The target was a two-component system response regulator from unclassified Verrucomicrobiae, or possibly one domain of it.

Target sequence: MTRECILMMADDDADDREFVREAFDASGFLGEFRYVEDGGALVDYLLEAKRNPRDPASPMPDLILLDLNMPRVDGYEALKRIKSDVGLRRIPIVVLSTSESESDIEKTYDEGVNSFITKPAGFNELVEMAGRLKKYWLELVKLPNGPAR

Starting minibinder: MKSKEEQKKELEKLSERAMNYIVRMYSKKEITEEQAEKALDEDLDYMQRKFPAVGDKYMKEFRKEQKKLLKEALKKQ

Modelled complex:
Amino acid sequence: MTRECILMMADDDADDREFVREAFDASGFLGEFRYVEDGGALVDYLLEAKRNPRDPASPMPDLILLDLNMPRVDGYEALKRIKSDVGLRRIPIVVLSTSESESDIEKTYDEGVNSFITKPAGFNELVEMAGRLKKYWLELVKLPNGPAR
Amino acid sequence: MKSKEEQKKELEKLSERAMNYIVRMYSKKEITEEQAEKALDEDLDYMQRKFPAVGDKYMKEFRKEQKKLLKEALKKQ
């Protein structure tokens, strides 16, 4: 029996986290969500998961959704910390942002994110986005420590 | 296919979630009023396809009410 996918969401707004969770549920995602409220909490969680790889209280996520609508300095510093750590940099990170700024896109890719997505304005588009992320990251591609397919 | 009454209940529930999301995007200044109105229209188009048993007459009146509710909600932001 394969373990369920673990999706980590970093977002300081509980309503935004709930909307994204609802969108993934509506898309047919059956895995586990984990949440953190800021970049520091994200790094702390990942370091704990690395130190205790068998602890069910802190499972290592298969995919990180990083919402840059939280304080951007905090998000960029978390990216740097994660991508500079040999044990953590393999985790795919998808940035969600309402910004379409070329400099924001360039800066996040310079820090090593796997993709940058403009957050949809409507809920149906959010569900469609969630379905595409699920199909690509959690069903199509192979991940270093991901669930068996 | 779910009954007409079941589809009306699901339509109202999904529309409320969609409305709340759009209003929140607007209140956080992440979209304009025009973008919010467009997003509602697109969500309503999706819901009309998903819940065909409610009927065109019901859906037409539902759209009118949802657009009124959106305008009222945006003014409070």
């Amino acid at each position: 029996m394969t373990r369920e996918c673990i999706l980590m969401m970093a977002d300081d707004d509980a309503d935004d986290r709930e909307f994204v969770r609802e969108a993934f549920d509506a898309s047919g995602f059956l895995g586990e969500f984990r949440y953190v409220e800021d970049g520091g909490a994200l790094v702390d969680y990942l370091l704990e998961a690395k130190r205790n790889p068998r602890d069910p209280a802190s499972p290592m996520p298969d995919l990180i959704l990083l919402d840059l609508n939280m304080p951007r300095v905090d998000g960029y510093e978390a990216l740097k910390r994660i991508k500079s750590d040999v044990g953590l940099r393999r985790i795919p990170i998808v940035v969600l942002s309402t910004s379409e700024s070329e400099s924001d896109i360039e800066k996040t890719y310079d820090e090593g994110v796997n993709s940058f997505i403009t957050k949809p304005a409507g809920f149906n588009e959010l569900v469609e986005m969630a379905g595409r992320l699920k199909k690509y990251w959690l069903e199509l591609v192979k991940l270093p420590n991901g669930p068996a397919r | 296919m779910k009954s007409k009454e079941e589809q009306k209940k699901e339509l109202e529930k999904l529309s409320e979630r969609a409305m709340n999301y759009i209003v929140r995007m607007y209140s956080k200044k992440e979209i304009t009023e025009e973008q919010a109105e467009k997003a509602l229209d697109e969500d309503l188009d999706y819901m009309q396809r998903k819940f065909p048993a409610v009927g065109d007459k019901y859906m037409k009146e539902f759209r009118k009410e949802q657009k009124k509710l959106l305008k009222e909600a945006l003014k409070k932001q």

Every structure and binding outcome here was computed, and none was measured in an experiment.

The first trial made two swaps in the binder, Y21W and E30Y. Y21, on helix 1, lay against the target's F19, A121, G122, F123 and L126 and hydrogen-bonded to the P120 backbone. E30, in the binder's loop, touched target T98 and hydrogen-bonded to N69. With both installed, the binder was predicted to be about equivalent, so the starting design remained the current lead. W21 kept the backbone bond and added another to target A121, while Y30 held only T98. Gains and losses may have cancelled.

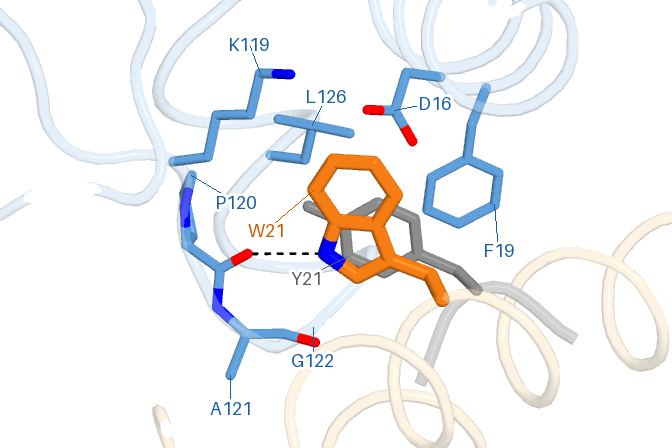
Y21W beside target D16, F19, P120 and A121, with the old side chain gray, the new one orange and target residues blue. In every panel, a dashed line is a polar contact in that particular model; the text counts only contacts that most of the models share.

Next, A39F replaced a helix 2 alanine that rested on target A121. Predicted binding was reduced. The variant could not be placed reliably on the target, perhaps because the ring needed more room than this spot offered.

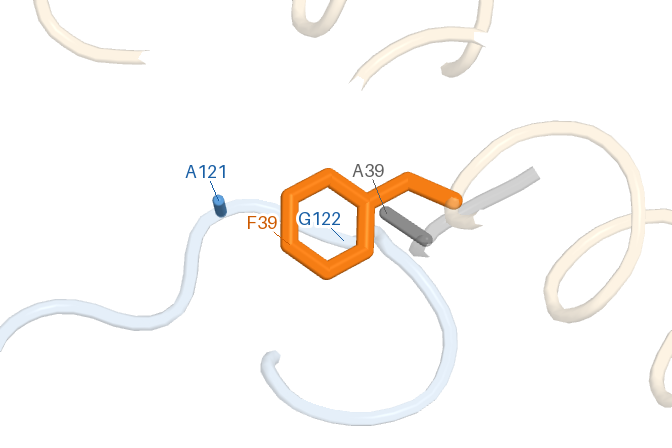
A39F with target A121 and G122.

A18S changed a helix 1 residue that grazed target F123, while E30Q revisited the contact with target N69 and T98. The computed verdict was neutral. Serine still grazed F123 and glutamine kept T98. The N69 hydrogen bond disappeared, as did a salt bridge from binder R17 to target E22, apparently at little cost.

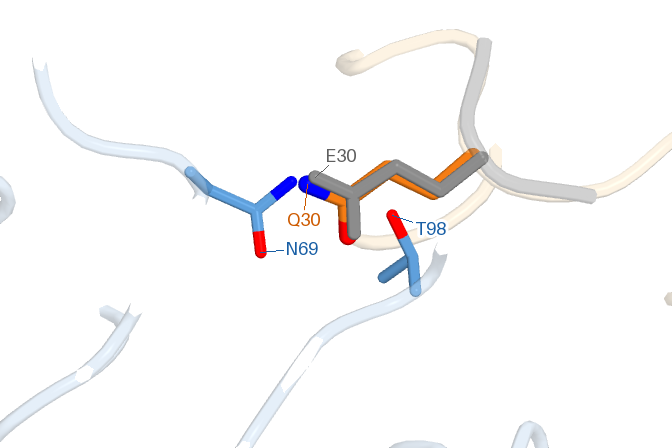
E30Q with target N69 and T98.

Y21S removed the ring lying between target F19 and the loop around A121. In the prediction, this variant looked neither better nor worse than the current lead. Serine touched only F19, binder R24 stopped packing against target D15, and binder K28 lost its salt bridges to target D13 and D16. The contacts did not explain why so much loss was tolerated.

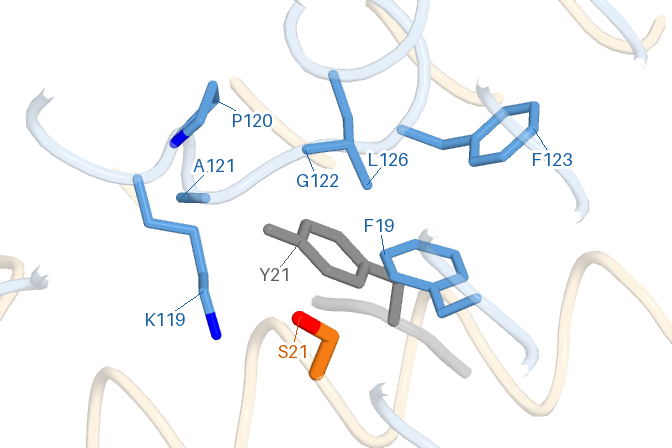
Y21S among target F19, P120, A121, F123 and L126.

D43N and Y46Q came together on helix 2. D43 had touched target G122 and hydrogen-bonded to the backbone of F123 and N124, while Y46 leaned on N124. In predicted binding, the advantage went to the current lead. No dependable bound arrangement emerged. Neutral asparagine may hold backbone amides less well than aspartate, but either swap could have been responsible.

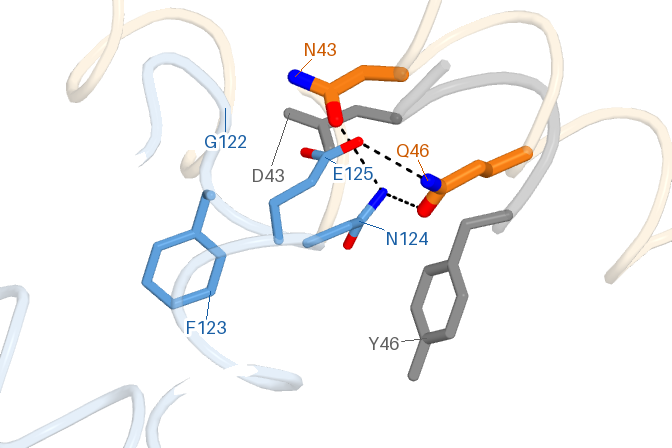
D43N and Y46Q with target G122, F123, N124 and E125.

E30Y returned, again replacing the glutamate beside target N69 and T98, now paired with M47F at a helix 2 position that had no lasting target contact. Modelled binding moved upward, and this variant became the current lead. Y30 rested on T98 without the N69 bond, and F47 reached target F123, though binder R24 no longer packed against target D15. Either ring might have helped by burying more surface.

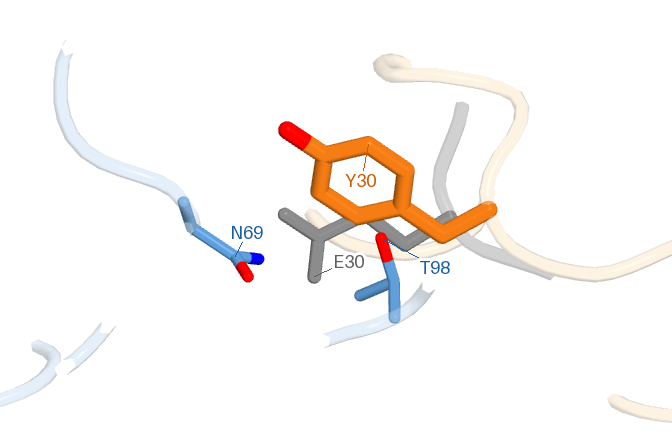
E30Y with target N69 and T98.

R17Q and M25S altered helix 1 of that design. R17 had lain against target F19 and formed a salt bridge with E22, while M25 skimmed target T98 and K119 through A121. With these installed, the binder was expected to be inferior. Q17 made only faint contact, S25 made nothing steady, and binder L14 lost target F123. The missing charge pair was a plausible cause, though it was not tested alone.

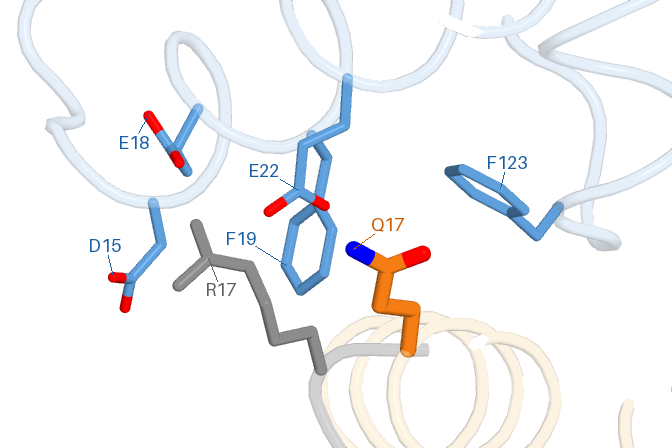
R17Q near target F19, E22 and F123.

A18L enlarged an alanine that sat against target F19 in the current lead. Predicted binding was sharply reduced. The binder found no convincing position on the target, suggesting that leucine overfilled a tight space where the smaller serine had earlier been tolerated.

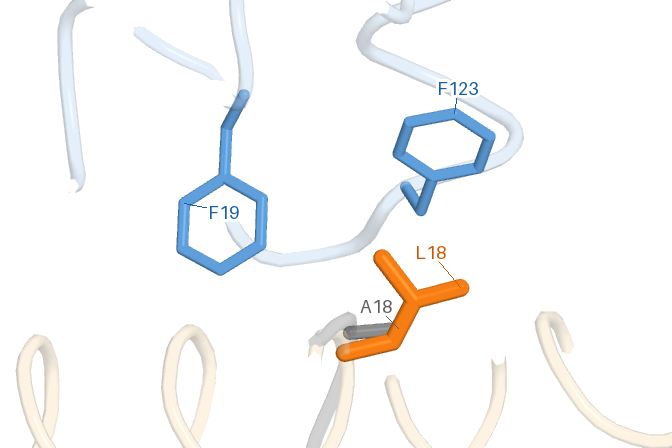
A18L with target F19 and F123.

Y30R replaced the loop tyrosine resting on target T98. The computed verdict was a loss. Arginine touched T98 too, so the contacts offered no clear explanation, although an uncharged ring may simply have suited that surface better.

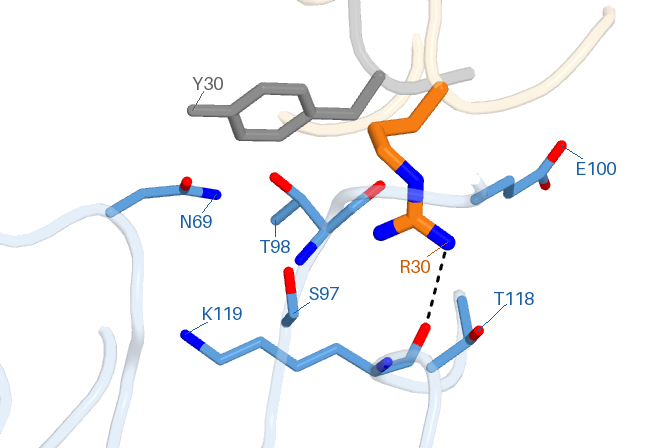
Y30R near target N69, T98, E100 and K119.

R24E reversed a helix 1 charge that formed salt bridges with target D13 and D16, and E42Y removed a helix 2 negative charge near target E125. In the model, the variant looked like a far worse binder than the current lead. Y42 settled against E125, but E24 lost both bridges and sat near the like-charged D13. That repulsion and the lost bridges probably outweighed any relief at position 42.

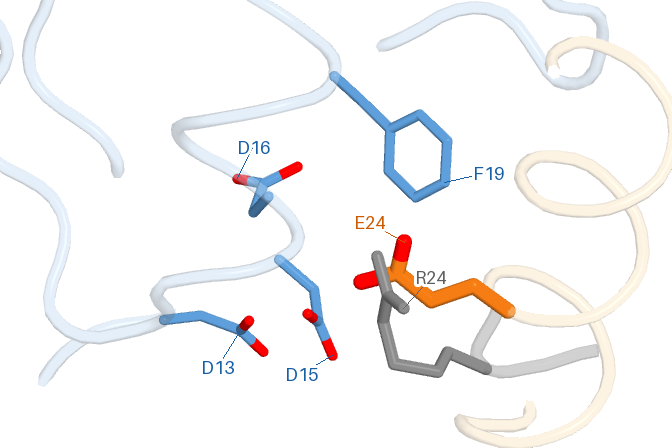
R24E with target D13, D15, D16 and F19.

Y21L replaced the tyrosine that now touched target D16, F19, K119, A121, G122 and L126 and still bonded to the P120 backbone. The predicted advantage went to the current lead by a wide margin. Leucine kept only F19 and A121, and binder M25 took up contact with A121 as binder A39 lost it. A hydrophobic side chain alone seemed insufficient in this design.

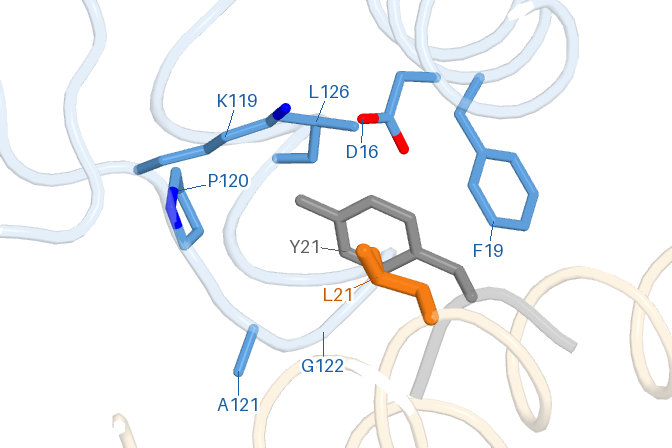
Y21L among target D16, F19, P120, A121 and L126.

I22A shortened a helix 1 residue that only brushed target A121. Modelled binding moved neither up nor down, and the swap was left behind. Alanine made no steady contact, and packing around target F123 was reshuffled, with binder R17 and Y21 taking over from L14 and D43. Position 22 appeared peripheral.

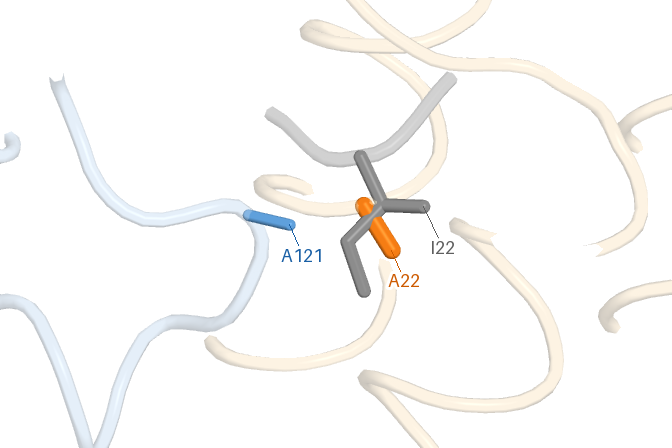
I22A with target A121.

F47A removed the added ring lying on target F123. With alanine installed, the binder was predicted to be about as good, and the current lead kept F47. Binder positions 46 and 47 both lost F123, while binder Y21 gained it and R24 gained target D15 and F19. The ring seemed dispensable, hinting that E30Y had mattered more in the earlier pair.

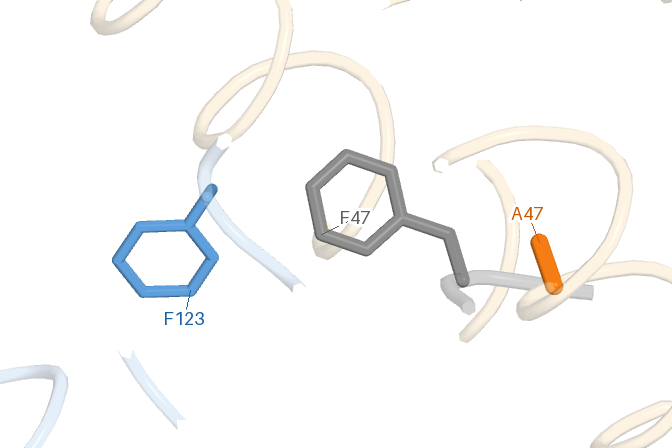
F47A with target F123.

Y21T again took away the tyrosine spanning target F19 and the P120 loop. Predicted binding was greatly reduced. Threonine reached only F19, and binder M25 again replaced A39 against target A121. Since serine had been tolerated in the starting design, reliance on the ring may have depended on the rest of the binder.

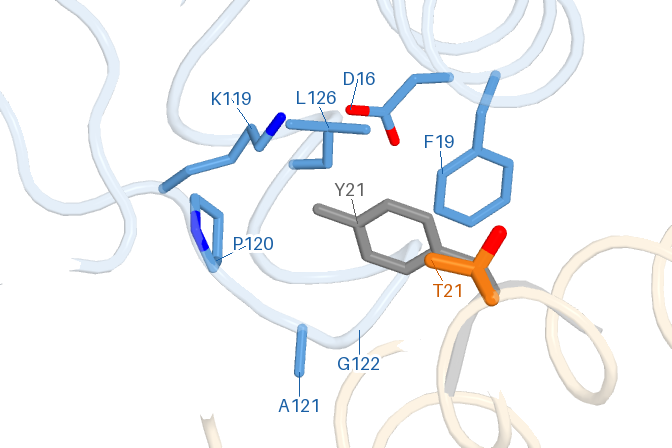
Y21T among target D16, F19, P120, A121 and L126.

E42S and D43L removed two acidic side chains, one near target E125 and the other bonded to the backbone of target F123 and N124. The computed verdict was a loss. The binder shifted, putting S42 against F123 and N124, and L43 against target F19 and F123, while binder R17 traded target E22 for D15. Leucine's side chain cannot hydrogen-bond, so the binder may have lost an anchor.

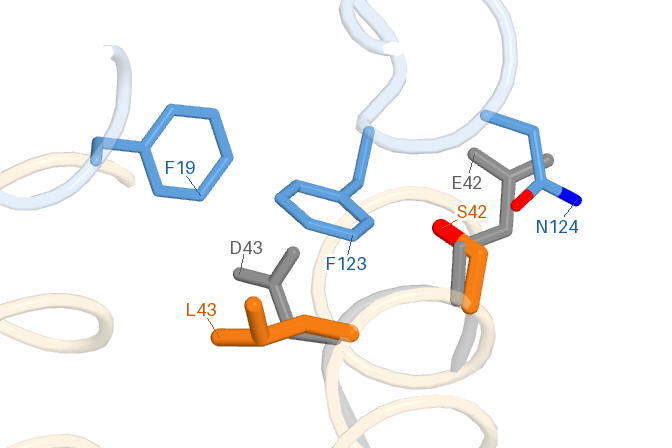
D43L and E42S with target F19, F123 and N124, the old binder overlaid on the new pose.

R24K exchanged the arginine bridging target D13 and D16 for another positive residue. In the prediction, this looked like a far better binder, and it became the current lead. Lysine made the same salt bridges, so the contacts did not explain the size of the gain. Its compact charged tip may have fitted the aspartates more comfortably.

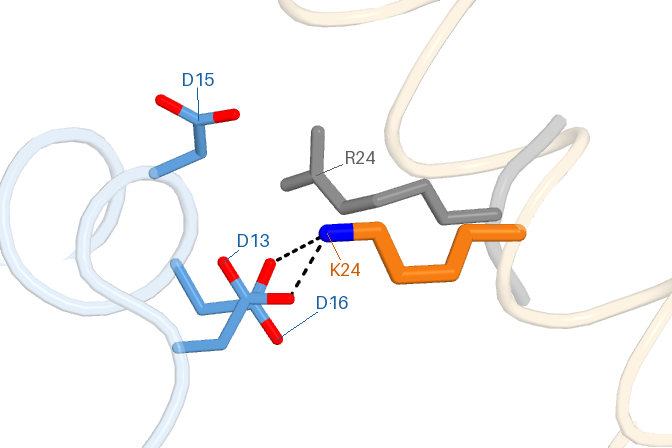
R24K with target D13, D15 and D16.

R17K changed the arginine that lay on target F19 and paired with E22. The predicted advantage went to the variant, which became the current lead. Lysine kept both interactions and also packed against E22, possibly reflecting a closer fit.

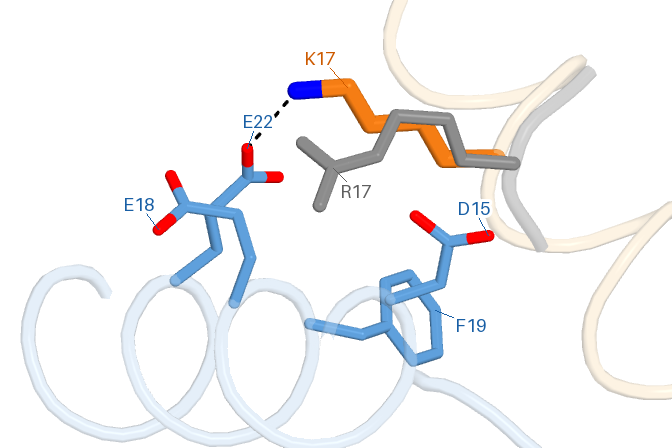
R17K with target D15, E18, F19 and E22.

The best design overall carried R17K, R24K, E30Y and M47F. It was predicted to bind far better than the start, with a confidently modelled interface.

Final sequence: MKSKEEQKKELEKLSEKAMNYIVKMYSKKYITEEQAEKALDEDLDYFQRKFPAVGDKYMKEFRKEQKKLLKEALKKQ

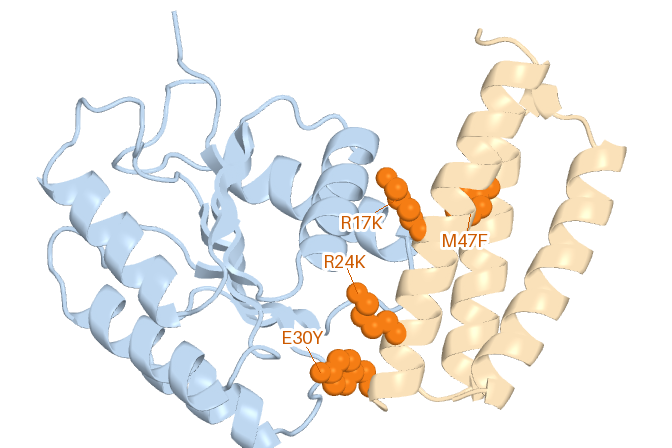
The final complex, with the target pale blue, the binder pale orange and side chains that differ from the start as orange spheres.

Against this target, the predictions favored positive charges on binder helix 1, with position 24 facing target D13 and D16 and position 17 facing target E22. Lysine beat arginine at both. They also favored tyrosine at binder position 21, covering target F19 and bonding to the P120 backbone. Leucine and threonine fared very poorly there, although variants of the starting design tolerated tryptophan and serine. Tyrosine at binder position 30 suited target T98, and aspartate at 43 appeared to anchor helix 2 to the target's F123 and N124 backbone, with binder Y46 packed alongside. Binder positions 22 and 47 mattered little.

The predictions argued against bulky replacements for the binder's alanines at 18 and 39, which sat against target F19 and A121. On the evidence of paired swaps, they also argued against a negative charge at 24, losing the positive charge at 17, and giving up the aspartate at 43.